# Side-chain changes in a minibinder against SecB

The target was the protein-export protein SecB from Magnetococcales.

Target sequence: MSENEQAAKAEAPIFHVVKLYLKDLSFESPNAPESFSVESEPKAEFNLDTKATQKDDDHYEVSLEVNVKVASGDGKILFMAEVSYGGLFMVKNVPSEHIPMVLGIDCPNILFPYVRQVISSVVLEGGYKPMVLDPINFAALFHHAQQQKAAQQGEKA

Starting minibinder sequence: MEEEEAEAEVSLSFEEEEEDEDGNLTLTISLNVTVSGSGDEDNDELIASIARAIRDALKEYLESKSQ

Predicted starting complex, target first:
């Protein structure tokens, strides 16, 4: 065992969920009750934004914002839901090159089940069946985003 | 081959903001999924079919290699 490994164990990585909180919630069903009798093919739009911001040396806020809009085929909105869910995370003794992966993979994985539940609950309150979003592969999502960033930075004229 | 008959569109936008001031990090990753469906006529199944369509579209997108 090298001395560097012993020093690293003395300063073991720390990842701690300090607090989880709802930041924003909205639900609109502007065409109820007629929207419950939709006969046109539906269209849905799903947006998910991951945002991470360092707050101090050891603390980061990571938030997930999910927007779901469901409309009939003729464009009449059935409902729109927006959830922003945040977490304050403490990350210590982690190499700086690994921090983006913690914020872009591990933290969203922790937050998403809460977002799923809030979305499901508010859609049910809107008079629809609960919407249960499947798990998202945040690791694949993060790596795809990194590949797109690298490709854009490679376009030097 | 495109999957236009699935009537789903997925895009991934990234807006990575690197703050070089005092080492502060800001990261933003944005995912957009649009599903235009013709496979569900029943309002009782509407929500489940939409959730499944989002899952399937995203799964196929993320399993493909970046161009």
């Amino acid at each position: 065992m090298s001395e560097n490994e012993q020093a690293a164990k003395a300063e073991a990585p720390i990842f701690h969920v300090v607090k989880l909180y709802l930041k924003d919630l909205s639900f609109e069903s502007p065409n109820a009750p007629e929207s419950f009798s939709v006969e046109s093919e539906p269209k849905a739009e799903f947006n998910l934004d991951t945002k991470a911001t360092q707050k101090d040396d050891d603390h980061y806020e990571v938030s997930l914002e999910v927007n779901v809009k469901v409309a009939s085929g003729d464009g009449k909105i059935l409902f729109m839901a927006e959830v922003s869910y945040g977490g304050l995370f403490m990350v210590k003794n982690v190499p700086s090159e690994h921090i983006p992966m913690v914020l872009g993979i591990d933290c969203p994985n922790i937050l998403f089940p809460y977002v799923r539940q809030v979305i499901s609950s508010v859609v049910l309150e809107g008079g629809y069946k609960p919407m249960v979003l499947d798990p998202i592969n945040f690791a694949a999502l993060f790596h795809h985003a990194q590949q797109q960033k690298a490709a854009q930075q490679g376009e030097k004229a | 081959m495109e999957e236009e008959e699935a009537e789903a569109e997925v895009s991934l936008s990234f807006e990575e903001e690197e703050e070089d001031e005092d080492g502060n990090l800001t990261l933003t990753i944005s995912l957009n999924v649009t599903v235009s469906g013709s496979g569900d006529e029943d309002n009782d199944e509407l929500i489940a079919s939409i959730a499944r369509a989002i899952r399937d579209a995203l799964k196929e997108y993320l399993e493909s290699k970046s161009q």

All structures and binding outcomes here were predicted by computation, and none came from an assay.

## The second strand and the helix

Binder Ser36, a second-strand residue that only grazed target Pro42 and Lys43, was changed to Ala. The design was predicted to bind more loosely than its parent, the best design so far, and was dropped. Ala36 grazed the same residues, so the contacts did not explain the loss.

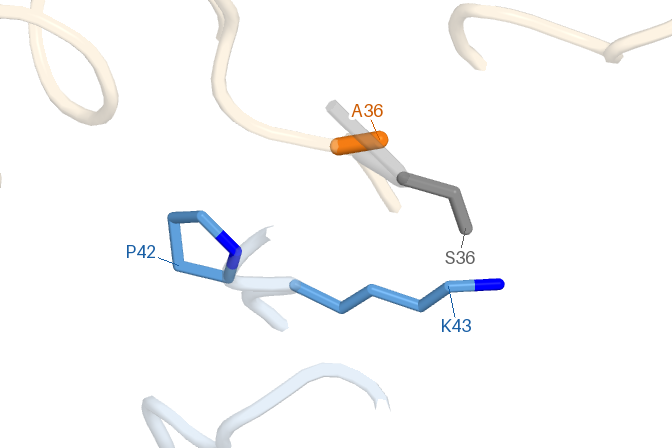
Ser36 to Ala beside target Pro42 and Lys43, with the old side chain gray, the new one orange and target residues blue. These views use one predicted model apiece and draw its polar contacts as dashes; the description keeps to bonds found in a majority of the models.

Ile50 to Tyr altered a binder helix residue that lay against target Val70 and Met131. The change greatly weakened predicted affinity. Tyr50 kept Val70, reached target Pro42 and Ala44 and hydrogen-bonded to the backbone of target Lys43, but lost Met131. The ring was probably too bulky for this nonpolar site.

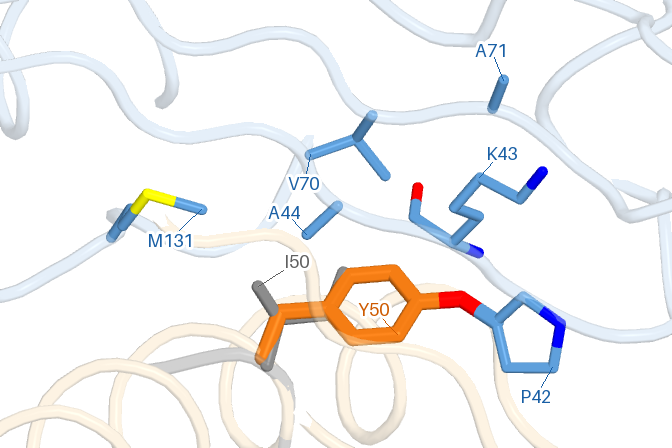
Ile50 to Tyr with target Pro42, Lys43, Ala44, Val70 and Met131.

Binder Ile47, nestled among target Phe79, Tyr128, Lys129 and Met131, was changed to Tyr. The resulting sequence was computed to bind far more loosely. It could not be placed reliably on the target, perhaps because this pocket had no room for a rigid ring.

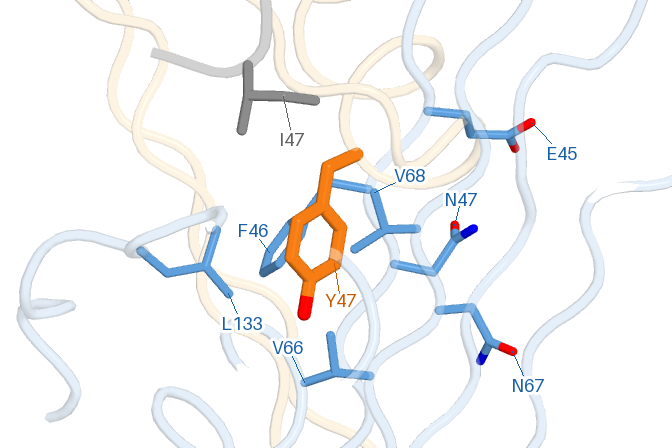
Ile47 to Tyr, laid onto the parent's pose, with target Phe46, Val66, Val68 and Leu133.

Ile29 to Met altered a binder strand residue that paired with the backbone of target Thr50 and touched target Phe142 and Ala145. Predicted affinity roughly matched that of the parent, which was retained. Met29 kept the pairing and met target Phe138 and Leu141 instead, apparently an even exchange of nonpolar contacts.

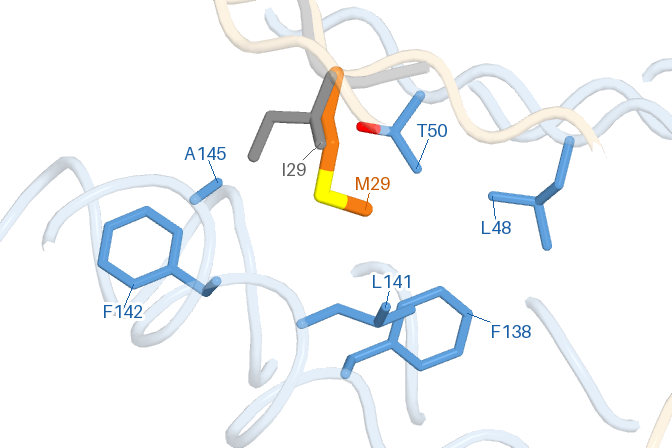
Ile29 to Met with target Thr50, Phe138, Leu141, Phe142 and Ala145.

Binder Leu46, a helix residue resting on target Pro42, was changed to Trp. This left modelled binding about where it was, and the change was not kept. Trp46 additionally reached target Val70, Leu78 and Tyr128, but binder Ile47 lost target Phe79, which may have offset the gain.

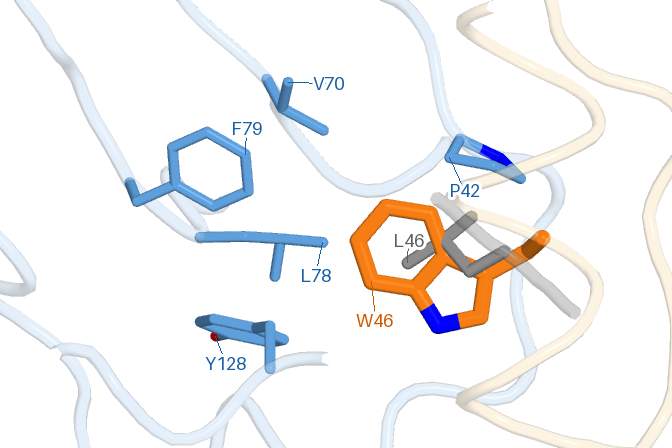
Leu46 to Trp with target Pro42, Val70, Leu78, Phe79 and Tyr128.

Arg55 to Tyr replaced a binder helix residue that formed a salt bridge with target Asp134. The design was predicted to be a looser binder than the parent. Tyr55 still touched Asp134, so losing the charge pairing was the likely cost.

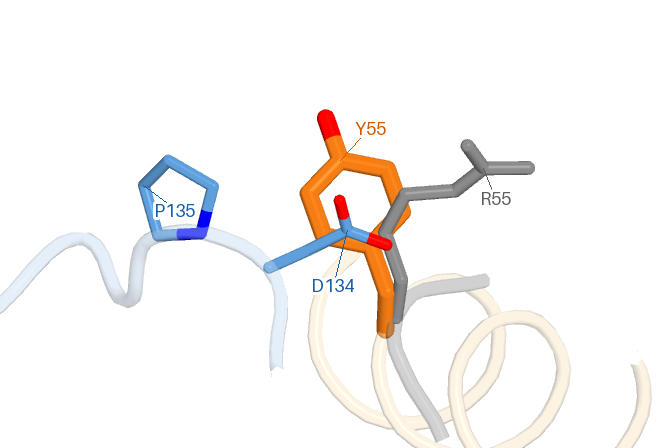
Arg55 to Tyr with target Asp134 and Pro135.

## The paired strand edge and the loop before it

Binder Gly37, whose backbone hydrogen-bonded to that of target Pro42, was changed to Ile. The change improved predicted affinity and was carried forward. Ile37 kept the bond and laid its side chain against Pro42, although binder Glu16 lost its salt bridge with target Lys149. The added nonpolar contact probably helped, as may isoleucine's preference for strands.

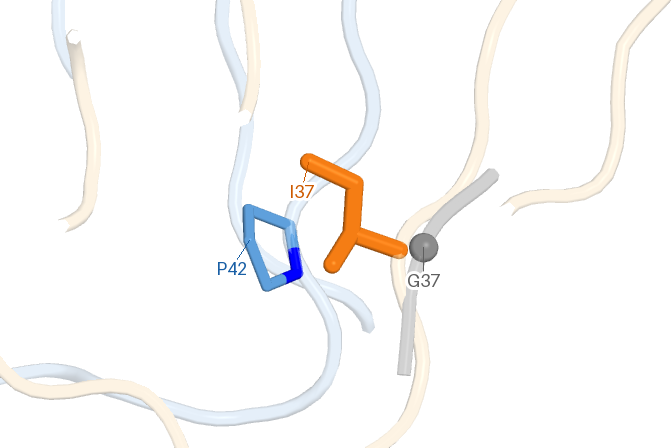
Gly37 to Ile with target Pro42.

Asn24 to Lys altered a binder loop residue that leaned on target Gln54. The sequence was computed to bind about as tightly as the parent and was set aside. Lys24 only brushed Gln54, suggesting that this side-chain contact mattered little.

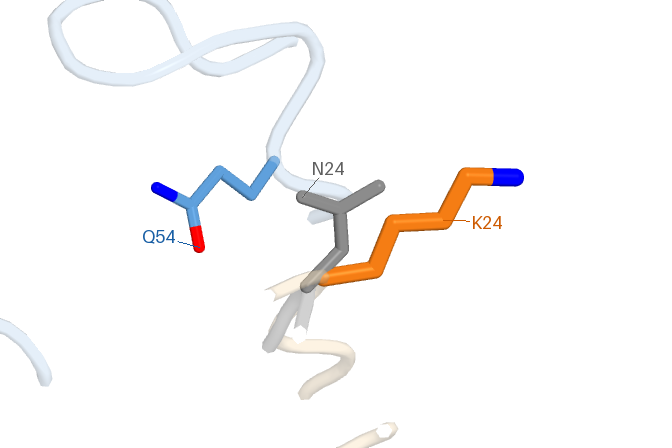
Asn24 to Lys with target Gln54.

Binder Ser30, a strand residue hydrogen-bonded to target Asp49, was changed to Thr. Predicted affinity stayed near the parent's, and Ser was retained. Thr30 preserved the bond and added packing against Asp49, while binder Asn32 lost contacts with target Glu45 and Asn47. Either hydroxyl side chain seemed to serve.

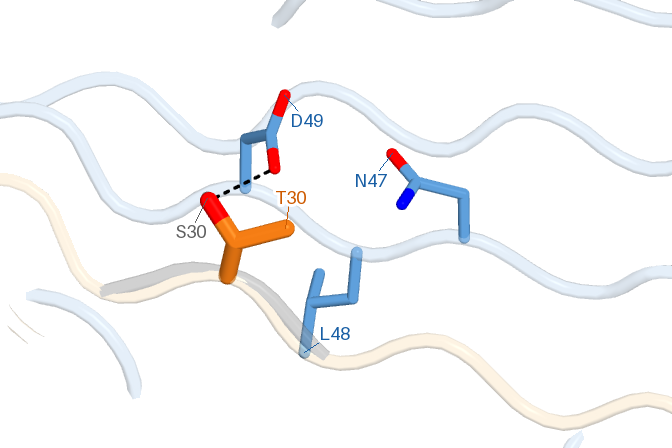
Ser30 to Thr with target Asn47, Leu48 and Asp49.

Val35 to Glu altered a binder strand residue that met target Ala44 through both backbone pairing and packing. In the parent, this change shifted modelled binding very unfavorably. No dependable bound arrangement emerged, plausibly because burying a charge against alanine is costly.

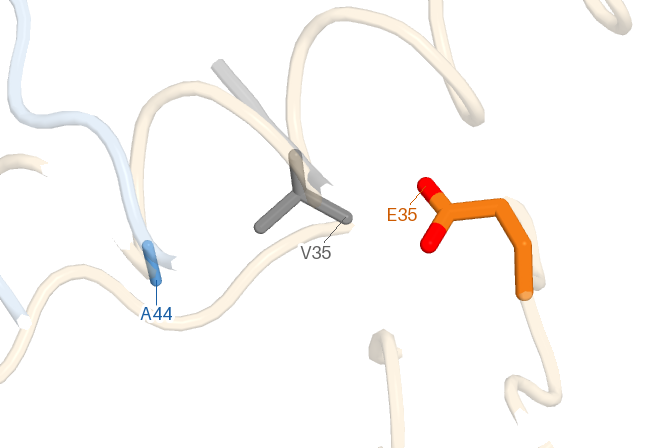
Val35 to Glu, laid onto the parent's pose, with target Ala44.

## Nonpolar faces of the sheet and helix

Binder Leu12, a first-strand residue set against target Leu141, His144 and Ala145, was changed to Tyr. The design was predicted to bind far more loosely than the parent. Of those contacts, Tyr12 kept only Ala145, suggesting that the larger, polar-tipped ring fitted this target helix poorly.

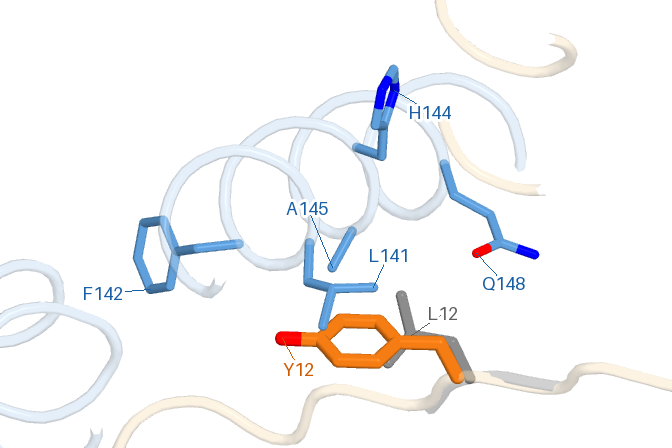
Leu12 to Tyr with target Leu141, His144 and Ala145.

Ile47 to Lys altered the binder helix residue surrounded by target Phe79, Tyr128, Lys129 and Met131. The change sharply weakened predicted affinity. As with Tyr, the binder's placement was uncertain. Both results suggested a pocket suited to a compact aliphatic side chain.

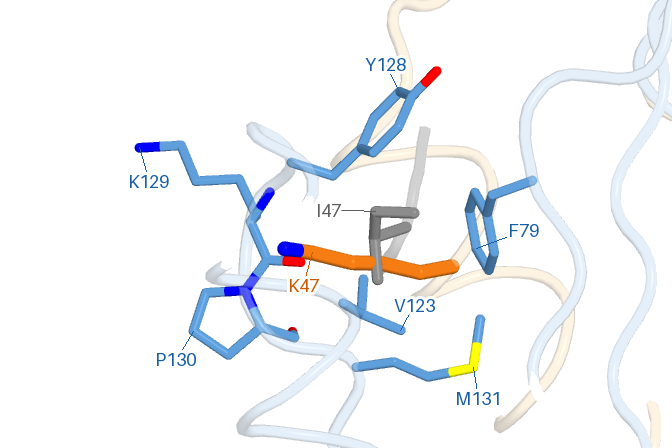
Ile47 to Lys, laid onto the parent's pose, with target Phe79, Tyr128, Lys129 and Met131.

Binder Val33, which paired with the backbone of target Phe46 and lay against that residue, was changed to Lys. The sequence was computed to bind much more loosely. The model gave no trustworthy complex, possibly because a charge could not be accommodated on this nonpolar face of the strand.

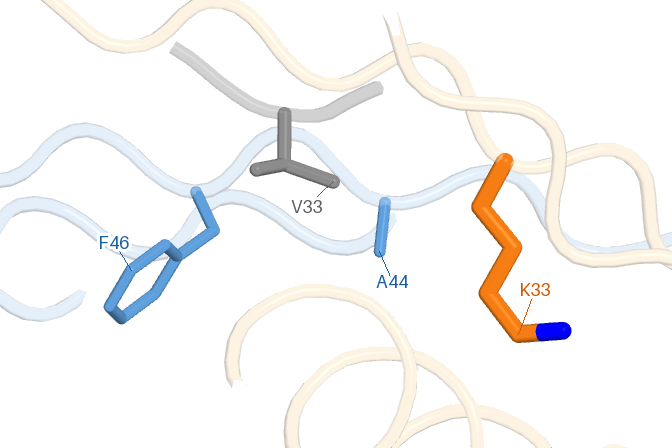
Val33 to Lys, laid onto the parent's pose, with target Ala44 and Phe46.

Leu62 to Val shortened a binder helix residue touching target Ala140, Leu141 and His144. Predicted affinity was similar to the parent's, and Leu stayed. Val62 lost Leu141, as did binder Leu31, but binder Tyr61 gained that contact and may have compensated.

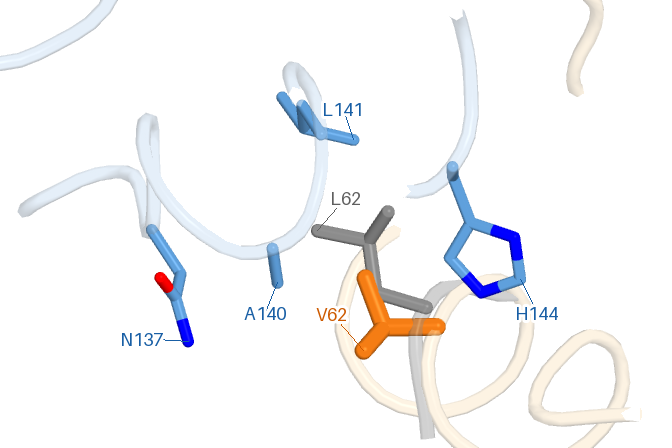
Leu62 to Val with target Ala140, Leu141 and His144.

## The first strand and the loops

Binder Glu15, a first-strand residue in faint contact with target Lys149, was changed to Pro. This shifted modelled binding unfavorably. Pro15 met target Phe142 and Ala145, while binder Leu27 lost target Pro100. Proline, with its constrained backbone and missing amide hydrogen, may have distorted the strand.

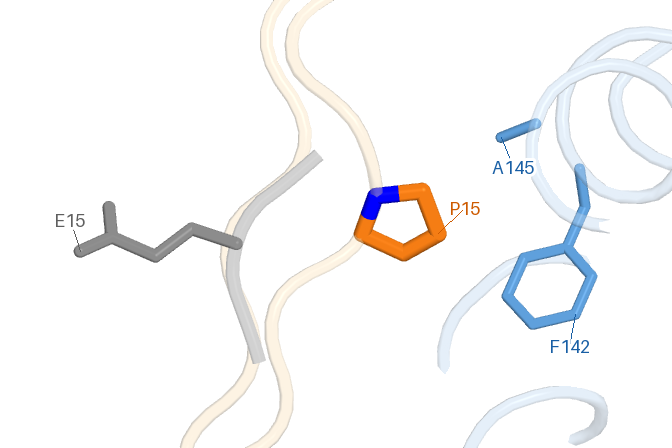
Glu15 to Pro, with the parent laid onto the new pose, beside target Phe142 and Ala145.

Asn24 to Asp altered the binder loop residue lying against target Gln54. Binding was predicted to be on par with the parent, which was kept. Asp24 maintained the contact and, taken with Lys, suggested a position largely indifferent to charge.

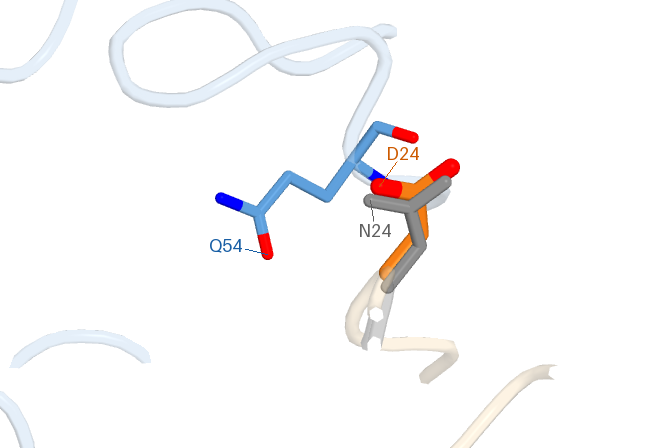
Asn24 to Asp with target Gln54.

Binder Glu41, a loop residue touching target Pro42, was changed to Val. The change improved predicted affinity and was kept. Val41 stayed against Pro42 and formed a backbone hydrogen bond with target Glu39. Nearby, binder Gly39 paired with the backbone of target Glu41, and binder Asp40 touched target Val38 and hydrogen-bonded to target Ser40, although binder Ile50 lost target Met131. Valine probably favored an extended loop shape that prolonged the backbone pairing.

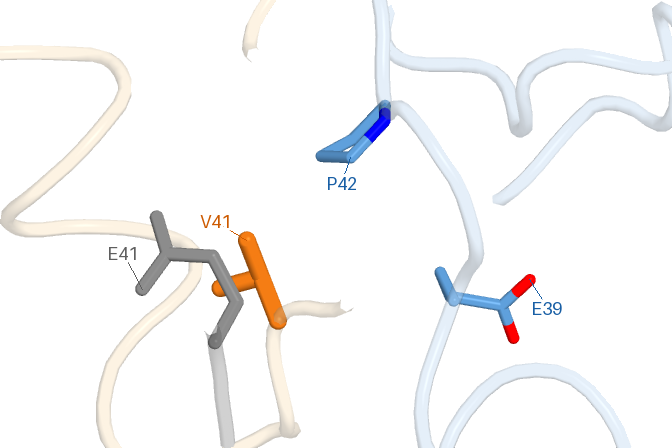
Binder Glu41 to Val with target Glu39 and Pro42.

## The interface as a whole

The best design combined Gly37 to Ile with Glu41 to Val. It was predicted to bind far better than the starting design, with a confidently modelled interface.

Final sequence: MEEEEAEAEVSLSFEEEEEDEDGNLTLTISLNVTVSISGDVDNDELIASIARAIRDALKEYLESKSQ

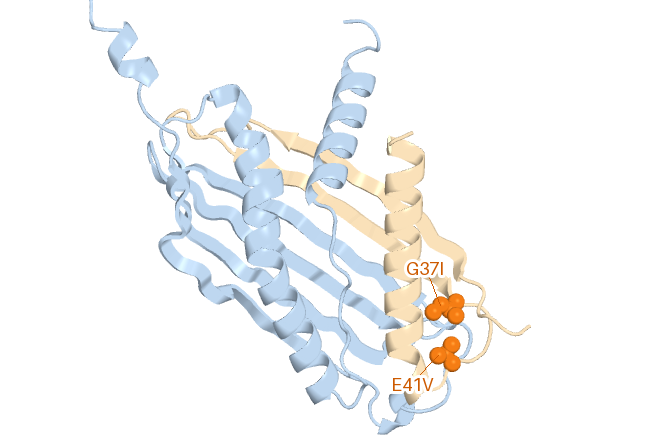
The final complex, with the target pale blue, the binder pale orange and the changed side chains, Ile37 and Val41, as orange spheres.

The predictions favored a binder whose backbone paired along the target from Glu39 to Gln54, with the nonpolar, beta-branched binder residues Ile37 and Val41 against target Pro42. They also favored aliphatic side chains at binder Leu12, Val33, Val35, Ile47 and Ile50. Arg was preferred to Tyr at binder position 55, opposite target Asp134, although the final model showed contact there without a salt bridge. Ser was preferred to Ala at position 36 for no evident reason.

Binder positions 24, 29, 30, 46 and 62 tolerated the changes tried without clear benefit. The predictions argued against Tyr at binder positions 12, 47 and 50, Lys at 33 and 47, Glu at 35, and Pro at 15 in the first strand.